The target was indole-3-glycerol-phosphate synthase from Helicobacter.

Target sequence: MMKQNAAQSHITKEQIQNAKVMIHARKSVIDFDTLGRTLAYSPYLSRFEVEAFTRKGDDKPKIAKRFSIQAHFDEVLFLQEASDYAQSKDNDAFLLDLRAQYEKIQSSENGLDTALESISLLRRHSTLPIIHADIFLEPYQILESALFGADNVLIPCAIHSKDSLSDLLHFARKLGFEPCIEVSDKAELKKAIFSGASMLYIPQNALDELLSLVPNTQMIMSDHSSDYGVDIVIIN

Starting minibinder sequence: MSDDNITKKEIKKLLKIAKEVIKEISEGEDIVEYYAVLHSIKKALGKKSKKSKSKKFKKLKKLYKDLIEFLKKKAEE

Every structure and binding outcome described here came from computational prediction, not from measurement.

The first mutant combined Val21Asp in the binder's first helix with Glu33Phe and Ala36Gln in its second. The starting design had no reliable pose, so the old residues had no assignable contacts. The combination was predicted to be harmful. Its placement was also uncertain, and the start remained the working design.

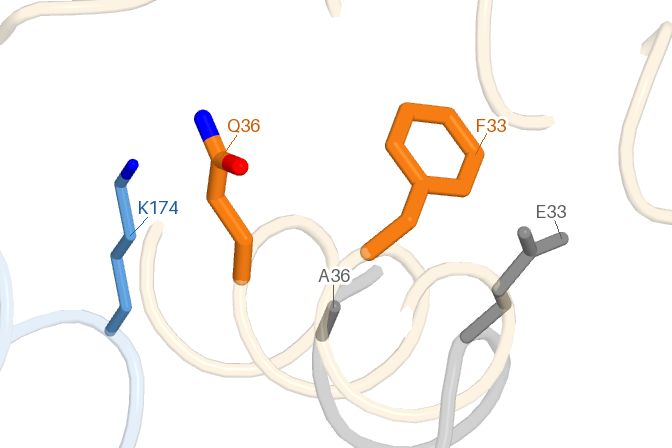
Ala36Gln and Glu33Phe near target Lys174, with the old binder laid onto the new pose, old side chains in gray, new ones in orange and target residues in blue. Dashes in these pictures mark polar contacts in a single prediction; a bond that most other predictions lack is treated as absent in the text.

Glu10Ile in the first helix, Glu24Gln in the following loop and Ile31Glu in the second helix likewise replaced residues with no known partners. This mutant was predicted to bind worse. It found no settled position, leaving no contacts to explain the result.

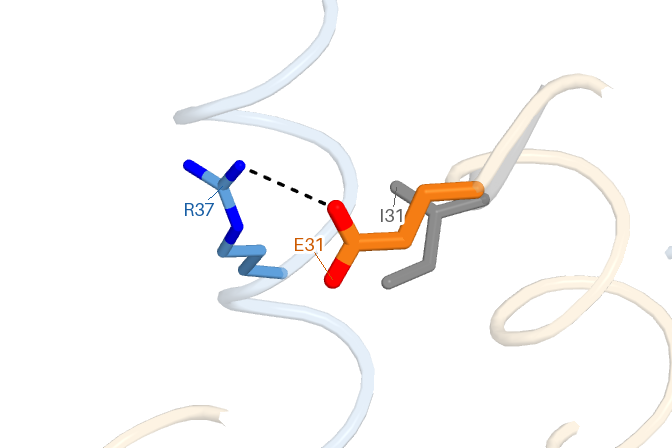
Ile31Glu beside target Arg37.

Ile17Phe enlarged a first-helix side chain while Glu24Ser shortened one in the loop, again in the unplaced starting design. The pair was computed to be unfavorable. No dependable interface emerged, and both were dropped.

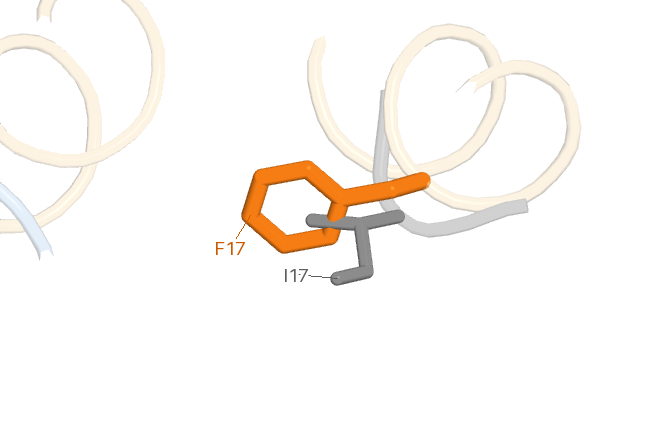
Ile17Phe, with the old binder laid onto the new pose and no target residue near enough to draw.

Asp30Phe and Glu33Lys removed acidic side chains, still without defined contacts, from the loop and second helix. Together they were predicted to be deleterious. The pose stayed unresolved, and the start was retained.

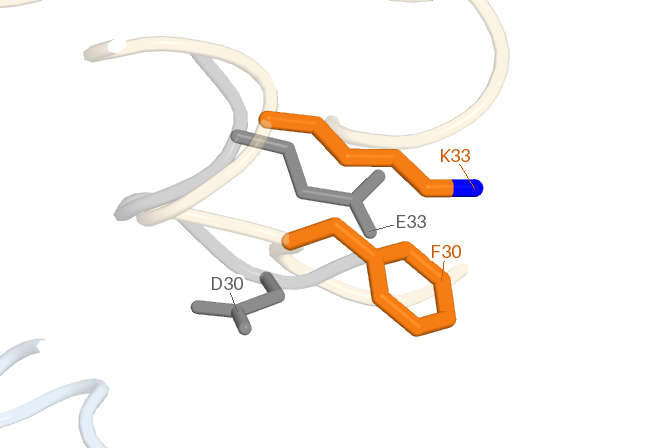
Glu33Lys and Asp30Phe, with the old binder laid onto the new pose and no target residue within drawing range.

Asp3Arg and Ala75Glu altered the first and third helices, where neither old residue had an established partner. This mutant was predicted to bind far better and became the working design. A credible pose appeared, in which Glu75 packed against target Arg37 and formed a salt bridge with it, while Arg3 made no consistent contact. The charge pair may have helped position the binder, although neither mutation was tested alone.

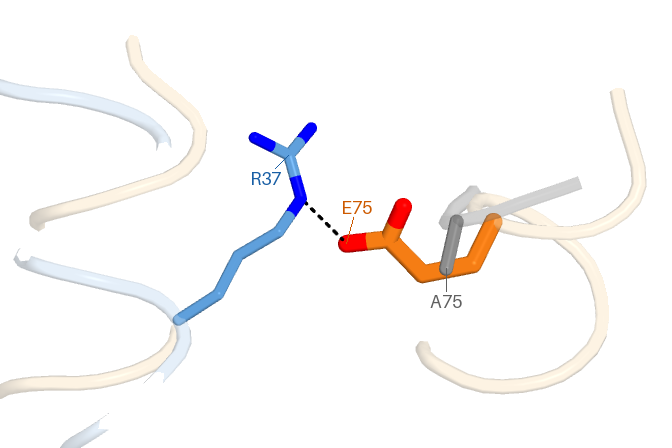
Ala75Glu with target Arg37.

Asp4Tyr, Glu33Gln and His39Val came next. Asp4 had lain near the like-charged target Glu49. Glu33 had rested on target Phe171 and formed a salt bridge with target Lys174. His39 had packed against target Leu39, Leu45 and Leu175 and hydrogen-bonded to the backbone of target Tyr44. The set was predicted to be very harmful and was discarded. The binder no longer docked reliably, plausibly because glutamine lacks the charge for the bridge and valine cannot make a side-chain hydrogen bond.

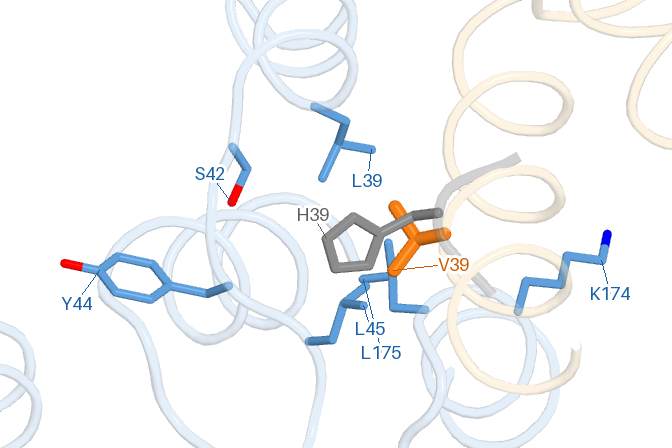
His39Val among target Leu39, Tyr44, Leu45 and Leu175.

Ile6Val in the first helix, Leu38Arg in the second and Lys48Tyr in the loop beyond it replaced residues that had no steady hold on the target. The mutant was computed to be favorable, and all three were carried forward. Val6 grazed target Glu51, Arg38 brushed target Ala40, and Tyr48 stayed clear. Binder Lys47 gained packing against target Glu49, while binder Glu24 lost a salt bridge to target Lys174. These modest shifts did not reveal which mutation mattered.

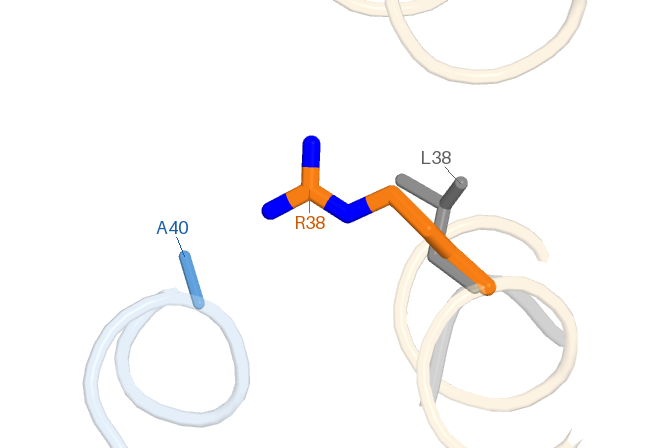
Leu38Arg next to target Ala40.

Lys13Arg changed a first-helix residue that had formed a salt bridge with target Glu178 while sitting near the positive target Arg173. Predicted binding was much worse, so lysine stayed. Arginine kept the bridge, but binder Tyr35 lost its packing on target Ala40, and binder Lys42 came away from target Leu45. The bulkier guanidinium group may have shifted how the binder sat, though the local contacts offered no clear explanation.

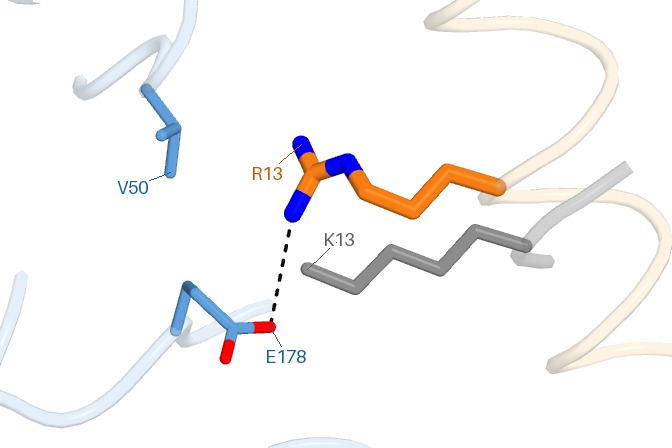
Lys13Arg with target Val50 and Glu178, the old binder laid onto the new pose.

Glu33Phe, Ser40Arg and Lys42Tyr all fell in the second helix. Glu33 had paired with target Lys174, Ser40 had hydrogen-bonded to that lysine's backbone, and Lys42 had lain against target Leu45. The combination was predicted to be strongly deleterious and was not kept. Phe33 packed on target His170, Phe171 and Lys174 without a salt bridge, Arg40 bonded to the backbone of target Arg173 instead, and Tyr42 made no lasting contact. Binder Glu20 and Glu24 took up bridges to target Lys174, but binder Tyr35 left target Leu39 and Ala40. The larger side chains probably disturbed the seating of the helix.

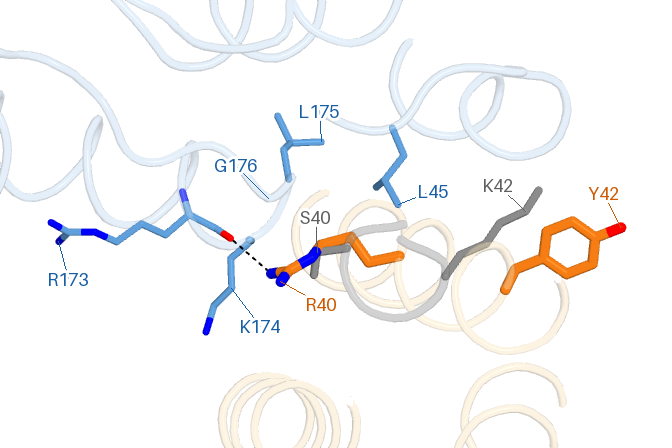
Ser40Arg and Lys42Tyr with target Leu45, Arg173, Lys174, Leu175 and Gly176.

Glu10Gln and Val21Ala in the first helix were joined by Tyr35Phe in the second. Glu10 had sat near the like-charged target Glu49, Val21 had touched target Lys174, and Tyr35 had covered target Gly36, Arg37, Leu39 and Ala40. The changes were computed to be highly unfavorable, and the working design stood. Gln10 hydrogen-bonded to target Glu49 and Ala21 still touched target Lys174, but Phe35 no longer reached target Gly36, and binder Lys47 lost its packing on target Glu49. Thinner packing may have outweighed the relief of charge repulsion.

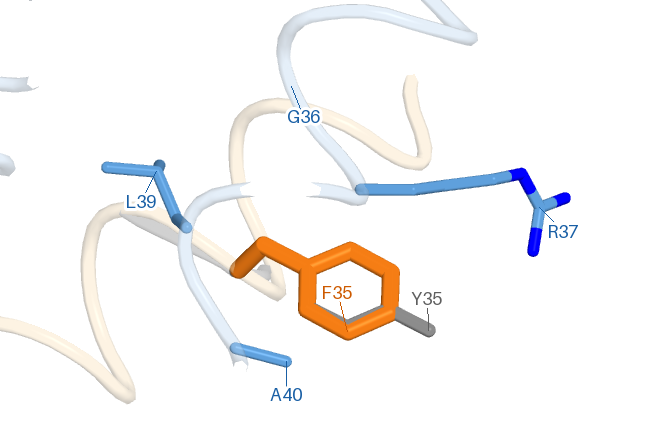
Tyr35Phe against target Gly36, Arg37, Leu39 and Ala40.

His39Met altered the second-helix residue that had packed on target Leu39 and Leu45 and hydrogen-bonded to the backbone of target Tyr44. On its own, it was predicted to be very harmful, and histidine was retained. Methionine touched only target Leu39, and binder Glu75 lost its packing on target Arg37. As with valine earlier, a nonpolar side chain seemed inadequate where histidine offered both a flat ring for the leucines and a polar nitrogen for the backbone.

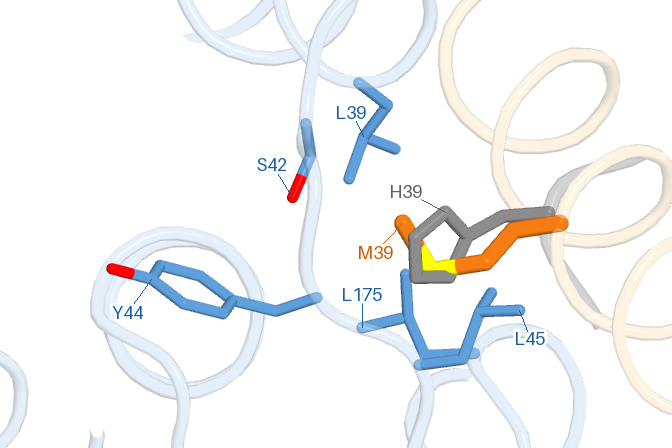
His39Met surrounded by target Leu39, Ser42, Tyr44, Leu45 and Leu175.

Lys47Met, at the end of the second helix, replaced a lysine that had packed against target Glu49 and formed a salt bridge with it. The mutation was predicted to be beneficial and entered the working design. Methionine preserved the packing without the bridge. Binder Val6 settled onto target Glu51 and Ala52, and binder Lys9 onto target Glu51, although binder Lys43 left target Leu45. The bridge was apparently dispensable, and a neutral chain may have let the first helix sit closer.

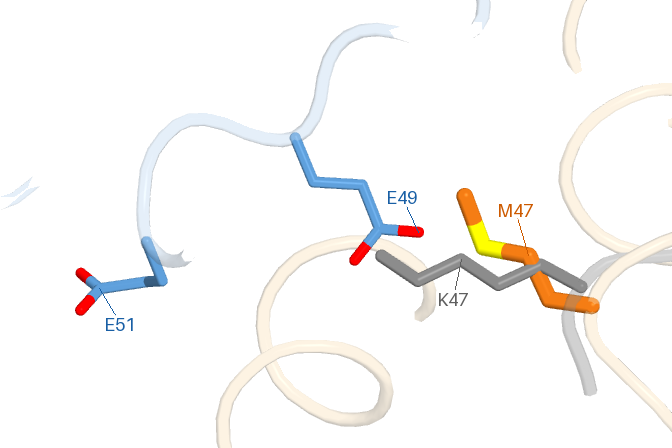
Lys47Met near target Glu49 and Glu51.

Glu33Leu, Ala36Gln and Ser40Asp ran along one face of the second helix. The old residues had all engaged target Lys174, through a salt bridge, close packing and a backbone hydrogen bond, respectively, and Ala36 had also touched target Leu175. This mutant was predicted to bind much worse and was set aside. It had no trustworthy pose. Leucine could not pair charges, glutamine may have crowded the alanine's space, and aspartate normally cannot donate a hydrogen bond as serine does, so any of them could have contributed.

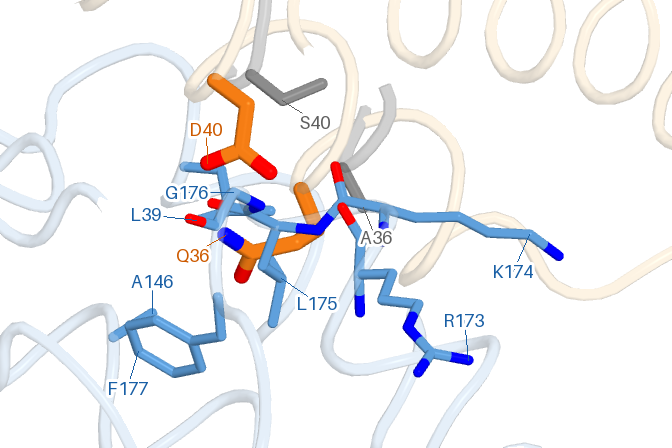
Ala36Gln and Ser40Asp near target Arg173, Lys174, Leu175 and Gly176, with the mutant laid onto the earlier design's pose.

Ile25Phe and Asp30Gln in the loop accompanied Ile31Leu and Lys42Arg in the second helix. Ile25 had made no regular contact, Asp30 had been near the like-charged target Asp33, Ile31 had skimmed target Asp33 and Arg37, and Lys42 had packed on target Leu45. The group was predicted to be helpful and was adopted. Arg42 kept that packing and added hydrogen bonds to the backbones of target Leu39 and Ser42. Gln30 lightly touched target Phe32, Leu31 grazed target Asp33, and Phe25 remained off the interface. Binder Glu10 gained a hydrogen bond to the backbone of target Val50, while binder Glu75 lost its bridge to target Arg37. The new hydrogen bonds and reduced repulsion were plausible contributors, though no mutation was isolated.

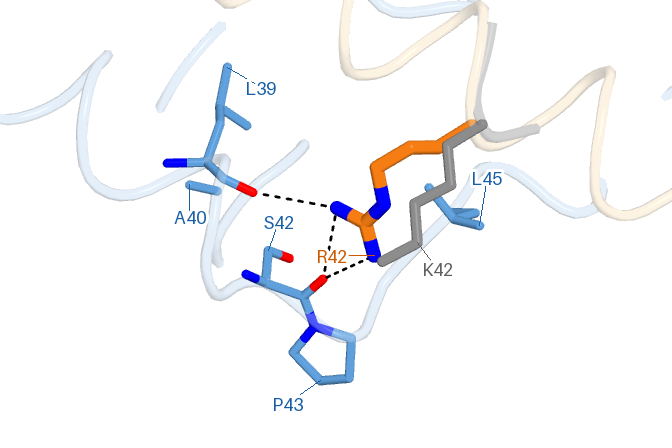
Lys42Arg with target Leu39, Ala40, Ser42, Pro43 and Leu45.

Leu45Met and Gly46Asn changed second-helix residues that had not consistently touched the target. The pair was computed to be unfavorable and was dropped. Asn46 packed against target Leu45, while Met45 made no stable contact, so the contacts did not account for the decline.

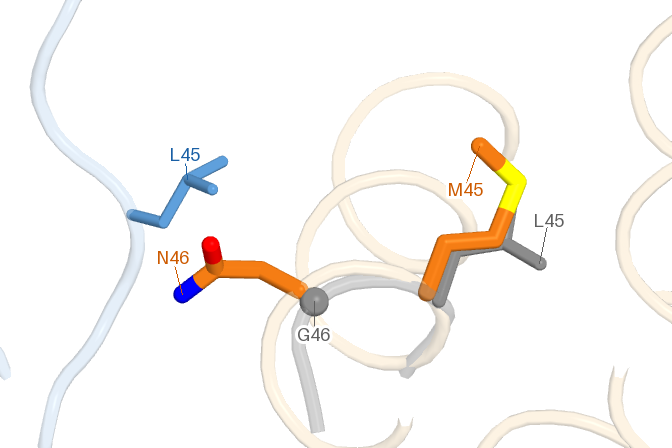
Gly46Asn and Leu45Met beside target Leu45.

The best design therefore carried Asp3Arg, Ile6Val, Ile25Phe, Asp30Gln, Ile31Leu, Leu38Arg, Lys42Arg, Lys47Met, Lys48Tyr and Ala75Glu. It had a confidently modelled interface and was predicted to bind far better than the start.

Final sequence: MSRDNVTKKEIKKLLKIAKEVIKEFSEGEQLVEYYAVRHSIRKALGMYSKKSKSKKFKKLKKLYKDLIEFLKKKEEE

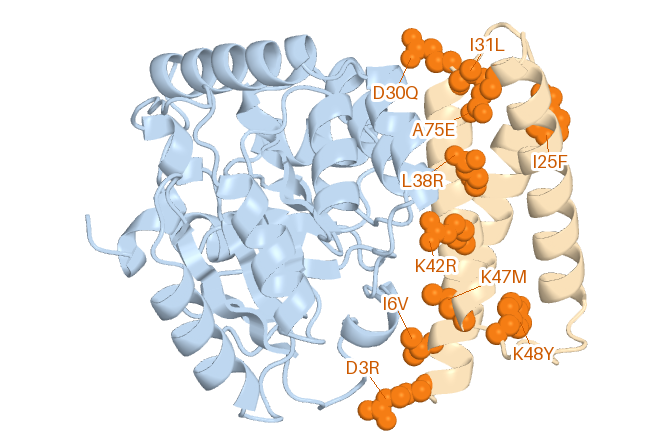
The whole final complex, with the target in pale blue, the binder in pale orange and side chains that differ from the start as orange spheres.

The predictions favored a binder whose second helix carried most of the interface. The clearest preference was histidine at binder position 39, packing among target leucines while bonding to the backbone of target Tyr44. Around target Lys174, they favored an acid at binder position 33 and small side chains at 36 and 40, the latter able to hydrogen-bond, though these were only changed in combinations. The same caveat applied to tyrosine at 35, over target Gly36 and Arg37, and arginine at 42, reaching the target backbone. Single mutations supported lysine at 13, facing target Glu178, and methionine at 47, against target Glu49.

The changes to avoid, by these predictions, were nonpolar replacements for binder His39, arginine at 13, and combinations that removed the acid at 33 or enlarged 36 and 40. Salt bridges were not equally valuable: those from binder positions 24, 47 and 75 each disappeared in a mutant predicted to bind better.